# A helical minibinder for a hemerythrin family protein

A methionine near the end of a helix is the landmark of this site, on a hemerythrin family protein from a Calditrichota bacterium. All structures and effects described here come from a prediction model, and real binding may differ.

Target sequence: MTFMPWKDEYSVGVQLFDDQHQKMFQFINDLNDAMMDVEEQAVLFAIIEGLIEYTKKHFKDEEDNLRRHCFSGLAEHEAEHQKLTKSVIDFSVENKNHDSSVTVKVMDFLYHWITDHILDSDKKYSEFLKGKEIIGDV

Starting design, 94 residues: SASPLQDMLFYQQLPFLLILREARDMIRDEGISLEEARQIVKDKMEEGVEILLEEYPEVSDEEDLEAVDEALDENLEQADEALEKAVRKVEAAQ

Modelled complex:
């Protein structure tokens, strides 16, 4: 039923960011479900636009909290976010041009963001942020 | 990073979504039968799984191969439901 279920192995040990990461899983699952049921591309483009906006919020929340606590890896983490944001900007252009291939490109991007960025880069801040105050909302 | 099995299951799904859309378009635009659409999806999905098994030779033990077959069967069942719905939509519009 759920194409990409959340797994405990994806946790970074910070509840706010785990909740935000689970929202990202919901975007890939919403795209899968919409592709299965919805023939109207306007719905797909709307989901992708929401993902683009949510990605910006999520990256800002991570960077703000890492900056507030003086995480030594902040510059490296920001650099990875800049690389990912470049892909998101490309998707935004393709989505506004109603490129029919954009949905599967976004799903592929999200898959690698989940399996590489969360499990590799985000895990680097897990122990550092343990017990620290995290500010933001889902 | 993802295991070879996890990658293989994900890359079965992306083409499935496109194959299903194409089959539904053929029902709507070309009037192919439900059985023709089912066969097209089945043939393309089975071909795709064969290609993926060549790309991921690490996916070889019995448990992993059962997971690949189960995912294929589940996708074909979902396709059947979606294709039936597409045929009913065309019939209702007539």
């Amino acid at each position: 039923m759920t194409f990409m279920p959340w797994k405990d192995e994806y946790s970074v040990g910070v509840q706010l960011f785990d909740d935000q990461h689970q929202k990202m899983f919901q975007f890939i699952n919403d795209l899968n479900d919409a592709m299965m049921d919805v023939e109207e591309q306007a719905v797909l483009f709307a989901i992708i636009e929401g993902l683009i906006e949510y990605t910006k919020k999520h990256f800002k929340d991570e960077e703000d909290n890492l900056r507030r606590h003086c995480f030594s890896g902040l510059a490296e983490h920001e650099a990875e976010h800049q690389k990912l944001t470049k892909s998101v900007i490309d998707f935004s252009v393709e989505n506004k041009n109603h490129d029919s291939s954009v949905t599967v490109k976004v799903m592929d991007f999200l898959y690698h963001w989940i399996t590489d960025h969360i499990l590799d880069s985000d895990k680097k801040y897990s122990e550092f942020l343990k017990g620290k105050e995290i500010i933001g909302d889902v | 990073s993802a295991s070879p099995l996890q990658d293989m299951l994900f890359y079965q799904q992306l083409p499935f979504l496109l194959i299903l859309r194409e089959a539904r378009d053929m029902i709507r635009d070309e009037g192919i039968s439900l059985e023709e659409a089912r066969q097209i999806v089945k043939d393309k999905m089975e071909e795709g799984v064969e290609i993926l098994l060549e790309e991921y030779p690490e996916v070889s033990d019995e448990e992993d191969l059962e997971a690949v077959d189960e995912a294929l069967d589940e996708n074909l069942e979902q396709a059947d439901e979606a294709l039936e719905k597409a045929v009913r939509k065309v019939e209702a519009a007539q």

That methionine is the target's Met36, against which the binder rests Phe16, Leu17 and Leu20 from its first helix and Gln78 from its third. Each mutant carries a substitution in the binder and is compared with the current lead, initially the starting design.

## The binder's periphery

With Asp61Ser, the current lead is predicted to be outperformed as a binder. Neither side chain at this loop position touches the target steadily, so the contacts offer no explanation. Ser61 is carried forward.

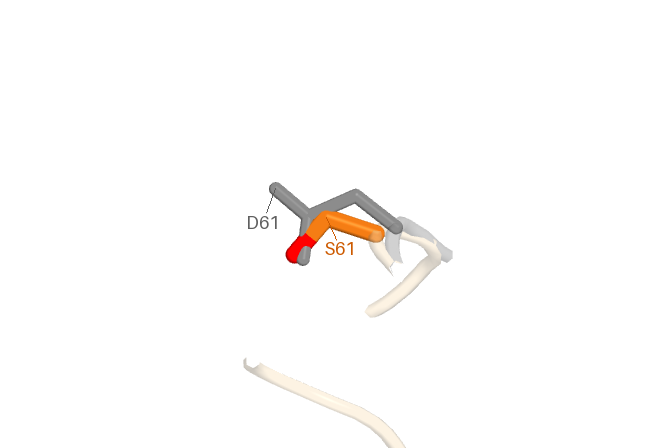
Asp61Ser, with the old side chain gray, the new one orange and no target residue near enough to appear in the blue used for the target. Dashes in these pictures mark polar contacts in a single prediction; some don't hold up in repeat predictions, and the text doesn't count them.

No effect on affinity is expected from Lys89Leu. This third-helix position trades a salt bridge with target Glu39 for packing against Val38, while binder Gln6 stops packing on target Tyr111. The gain and losses may roughly cancel, and Lys89 stays.

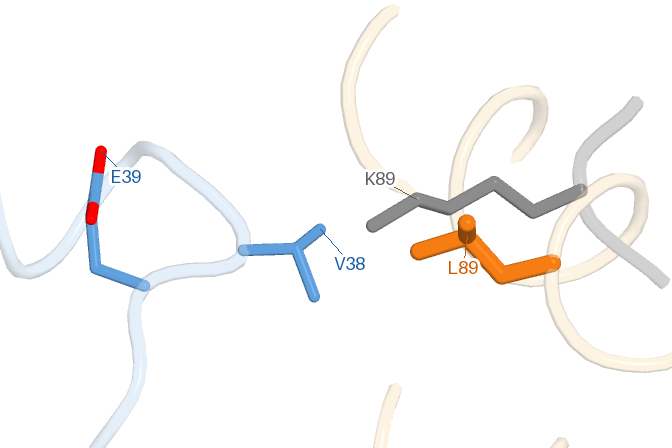
Lys89Leu beside target Val38 and Glu39.

## Along the first helix

Arg21Glu leaves the predicted hold on the target much looser. Arginine donates a hydrogen bond to target Gln41, whereas glutamate only grazes Ser100, and binder Leu14 and Leu17 lose touch with target Met107. A shorter, negative side chain probably suits this spot poorly, given the acidic target loop nearby.

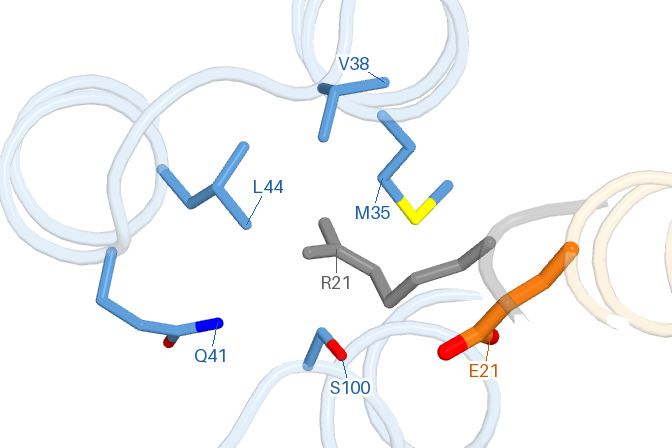
Arg21Glu among target Met35, Val38, Gln41, Leu44 and Ser100.

For Leu14Val, predicted binding is much lower. Leucine packs against target Met107, while the shorter valine meets Val104 instead. Binder Phe10 gains Met107 but gives up Ile28, suggesting that the hydrophobic surfaces now fit together less well.

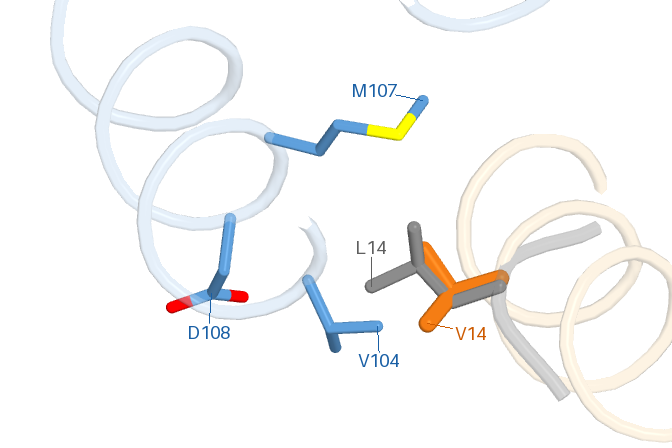
Leu14Val facing target Val104, Met107 and Asp108.

If Tyr11Trp is made, the current lead is expected to remain the better binder by far. Tyrosine hydrogen-bonds to target Asp108 and His112, whereas the model finds no reliable placement with tryptophan. The larger ring lacks a hydroxyl and plausibly cannot reproduce those bonds.

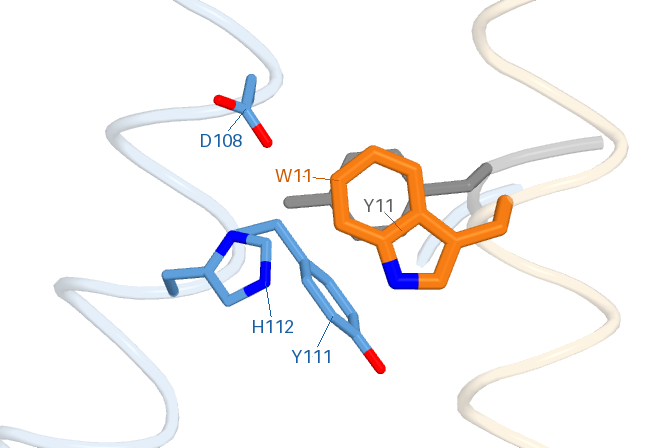
Tyr11Trp near target Asp108, Tyr111 and His112.

## The target's Met36 to Val38 turn

The expected effect of Arg24Phe on affinity is beneficial. Arginine, on the first helix, hydrogen-bonds to the backbone of target Met36 and Asp37 and packs against Val38; phenylalanine lies against all three. Binder Arg21 now bonds to the backbone of target Met35 and Asp37, and binder Ala86 meets Val38. The ring seems to cover the turn while Arg21 takes over the hydrogen bonding. Phe24 joins Ser61 in the current lead.

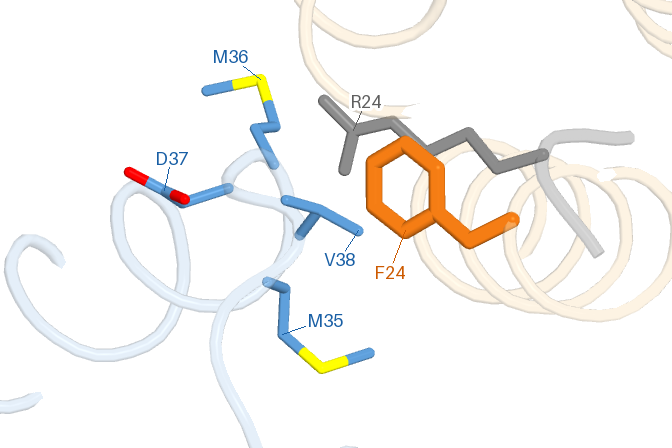
Arg24Phe against target Met35, Met36, Asp37 and Val38.

## The Met107 patch and the neighboring turn

Leu14Ile leaves the modelled grip looser. Leucine in the current lead touches target Val104, Met107 and Asp108; isoleucine loses Asp108, and binder Phe10 again parts from target Ile28. Both isoleucine and valine branch next to the backbone, so shape probably matters here as well as size.

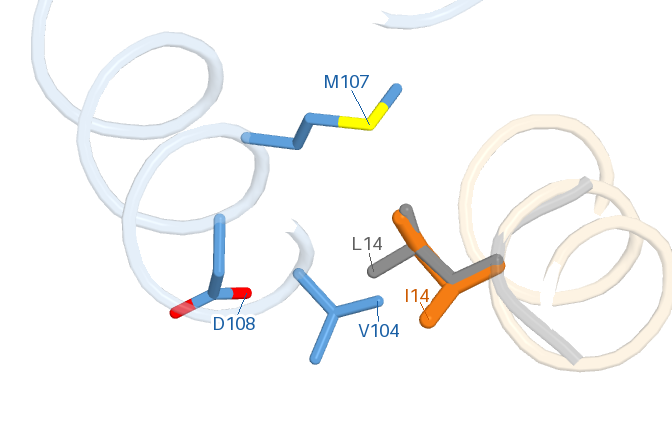
Leu14Ile facing target Val104, Met107 and Asp108.

For Ala86Met, predicted binding is steady. Either residue packs against target Val38 from the third helix. Binder Lys85 loses its salt bridge to target Asp37 while Lys89 gains one to Glu39, so the extra bulk appears merely to reshuffle the edge of the interface. Ala86 stays.

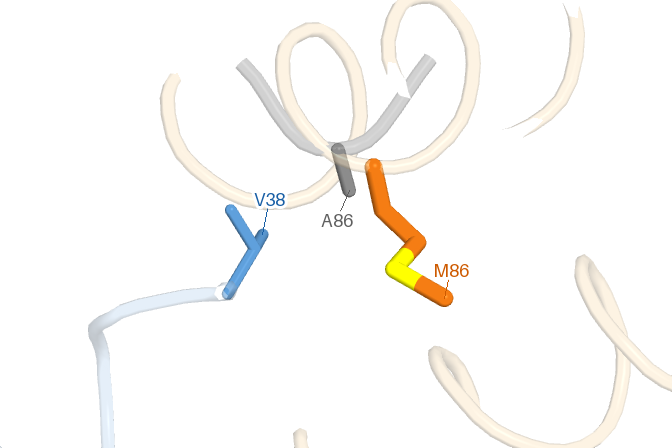
Ala86Met beside target Val38.

Should Arg21Asn go ahead, the current lead is predicted to be the better binder. Asparagine keeps the hydrogen bond to the backbone of target Met35, but loses both the packing on that residue and the bond to Asp37. It probably lacks the reach and the multiple donors that let arginine span the turn.

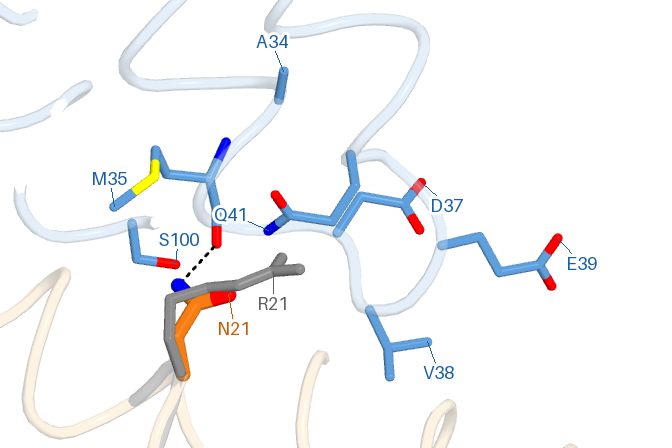
Arg21Asn near target Met35, Asp37, Val38 and Gln41.

Phe24Tyr is expected to be detrimental to affinity. The ring keeps target Val38 but leaves Met36 and Asp37, and binder Arg21 loses its hold on Met35. The added hydroxyl finds no hydrogen-bond partner on the target and may push the ring out of place.

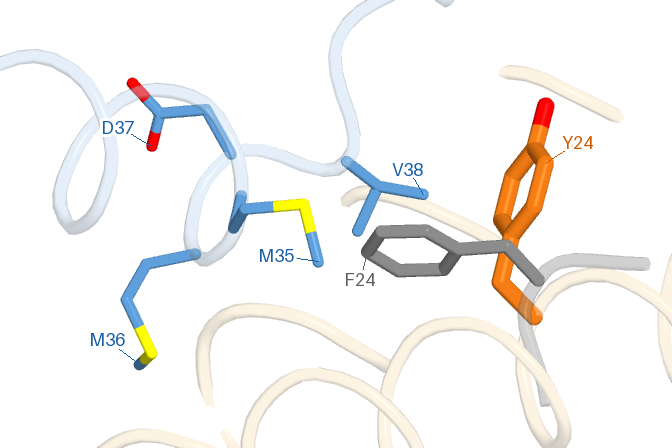
Phe24Tyr against target Met35, Met36, Asp37 and Val38.

Leu17Ile loosens the predicted hold considerably. Leucine sits mid-helix against target Met35, Met36 and Met107; isoleucine exchanges Met36 for Val104, and binder Phe10 loses target Ile28. The two side chains are isomers, so the position of the branch is the likely problem.

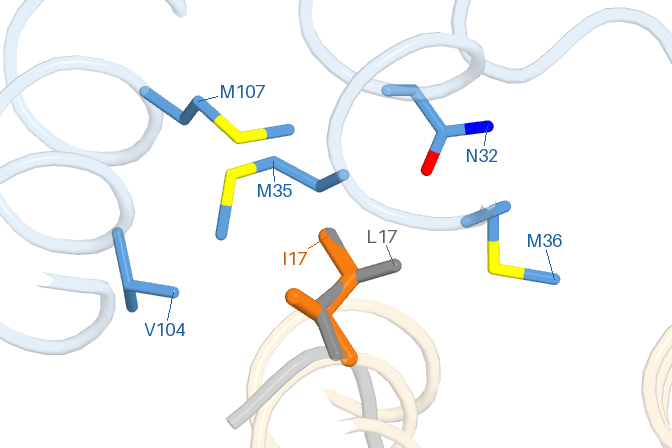
Leu17Ile among target Asn32, Met35, Met36, Val104 and Met107.

## Surfaces away from the target

For Asp25Ala, computed binding holds steady. Although it adjoins Phe24 on the first helix, this position makes no lasting target contact with either side chain. Asp25 is retained.

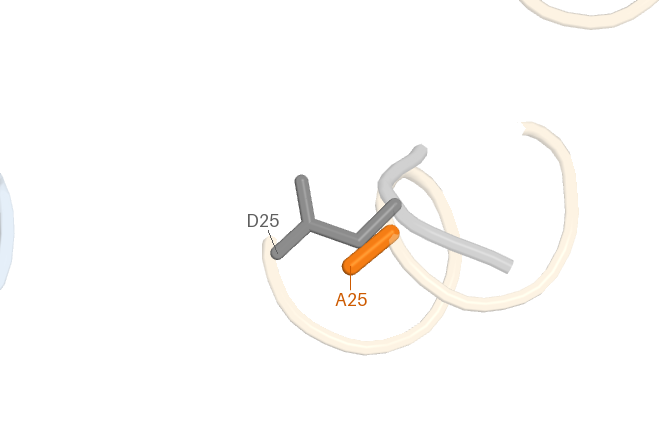
Asp25Ala, with no target residue close enough to draw.

With Glu50Arg, the current lead is expected to be matched. Neither residue engages the target from the second helix, which presumably explains why reversing the charge matters so little. Glu50 stays.

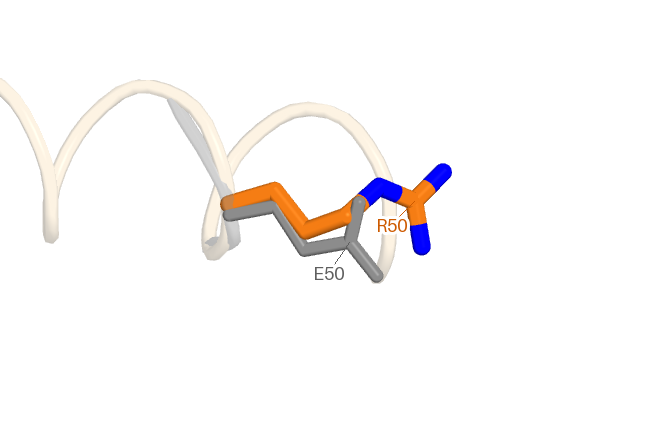
Glu50Arg, with no target residue nearby to show.

No change in affinity is predicted for Gly48Ala. Alanine generally favors a helix more than glycine does, but neither touches the target from this second-helix position. Binder Ala2 loses its contact with target Thr115 at no apparent cost, and Gly48 remains.

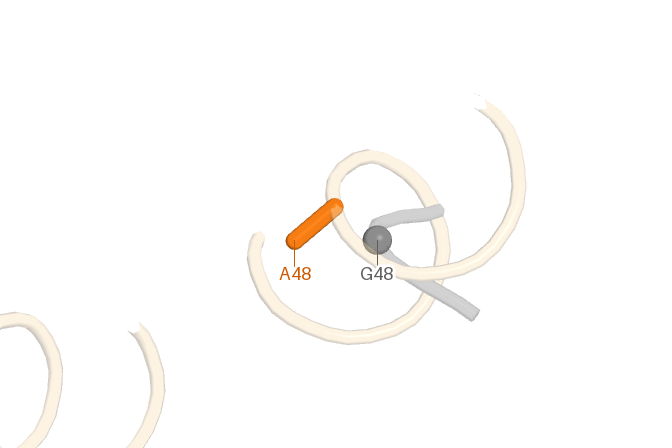
Gly48Ala, too far from the target for any of its residues to appear.

## Around Met35 and Met36

Arg21Gln leaves the modelled hold much looser. Glutamine preserves the packing and backbone hydrogen bond at target Met35 but misses Asp37, while binder Phe24 slips off Met36. Like asparagine and glutamate, it lacks arginine's reach and positive charge, a plausible shared cause. The contacts do not clearly explain why it costs more than asparagine.

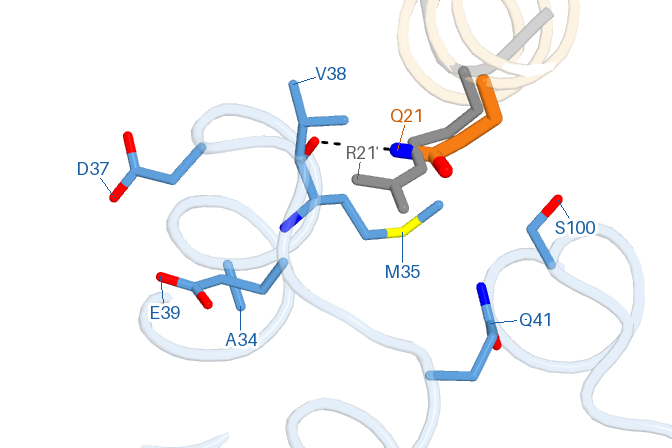
Arg21Gln near target Met35, Asp37, Val38 and Gln41.

For Leu20Tyr, predicted binding is far lower. Tyrosine keeps leucine's packing on target Met36, adds a hydrogen bond to its backbone and reaches Val38. However, binder Arg21 loses its bond to target Asp37, and Phe10 loses Ile28. The bulky ring may gain its own contacts by displacing better ones.

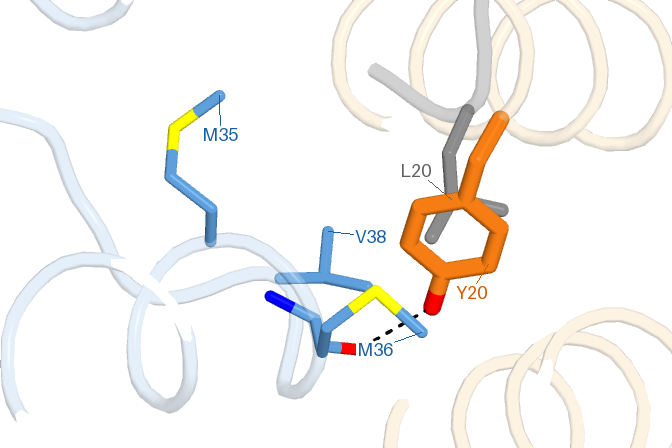
Leu20Tyr beside target Met35, Met36 and Val38.

If Leu17Pro goes ahead, the current lead is predicted to bind far better than the mutant. Proline still touches target Met35 and Met36 but loses Met107, and binder Asp7 loses a backbone hydrogen bond with target Tyr111. Like isoleucine, proline cannot copy leucine's shape. It also lacks a backbone NH and probably distorts the helix.

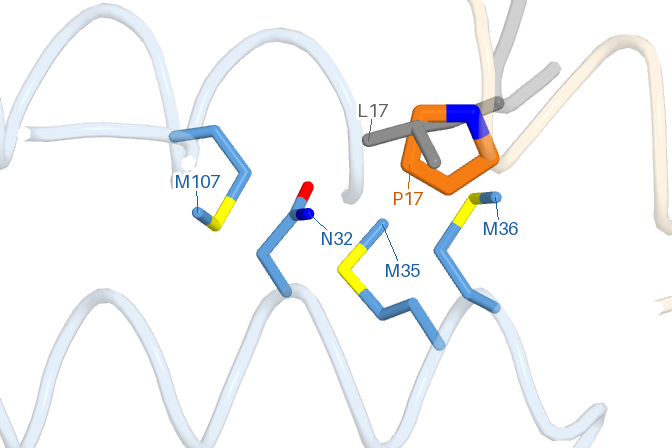
Leu17Pro among target Asn32, Met35, Met36 and Met107.

## The whole interface

The best design overall is Arg24Phe/Asp61Ser. It is predicted to bind better than the starting design, and its interface is modelled with confidence.

Final sequence: SASPLQDMLFYQQLPFLLILREAFDMIRDEGISLEEARQIVKDKMEEGVEILLEEYPEVSSEEDLEAVDEALDENLEQADEALEKAVRKVEAAQ

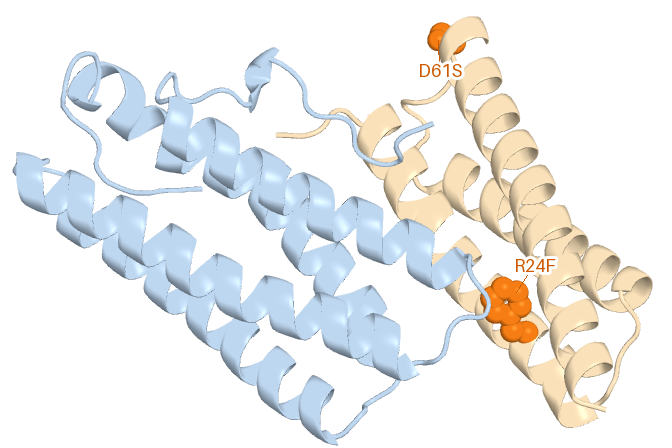
The final complex, with the target pale blue, the binder pale orange and the side chains of Phe24 and Ser61 as orange spheres.

The predictions favor a binder whose first helix carries the interface, with a closely fitted hydrophobic middle. Leu14 and Leu17 cover the target's Val104, Met107, Met35 and Met36, and Leu20 rests on Met36. Side chains that branch next to the backbone are disfavored at 14 and 17, as are proline at 17 and tyrosine at 20. Binder Phe10 goes unsubstituted, but it loses target Ile28 in every confidently placed mutant with weaker predicted binding, making that contact a useful sign of fit.

On either side of this middle, the model prefers tyrosine over tryptophan at binder position 11, bonding to target Asp108 and His112, and a long, positive arginine at 21, bonding to the backbone of Met35 and Asp37. Position 24 does best with a plain phenyl ring over the target's Met36 to Val38 turn, without an added hydroxyl. Binder positions 25, 48, 50, 86 and 89 tolerate the substitutions tried, and serine is favored at 61 for reasons the contacts do not reveal.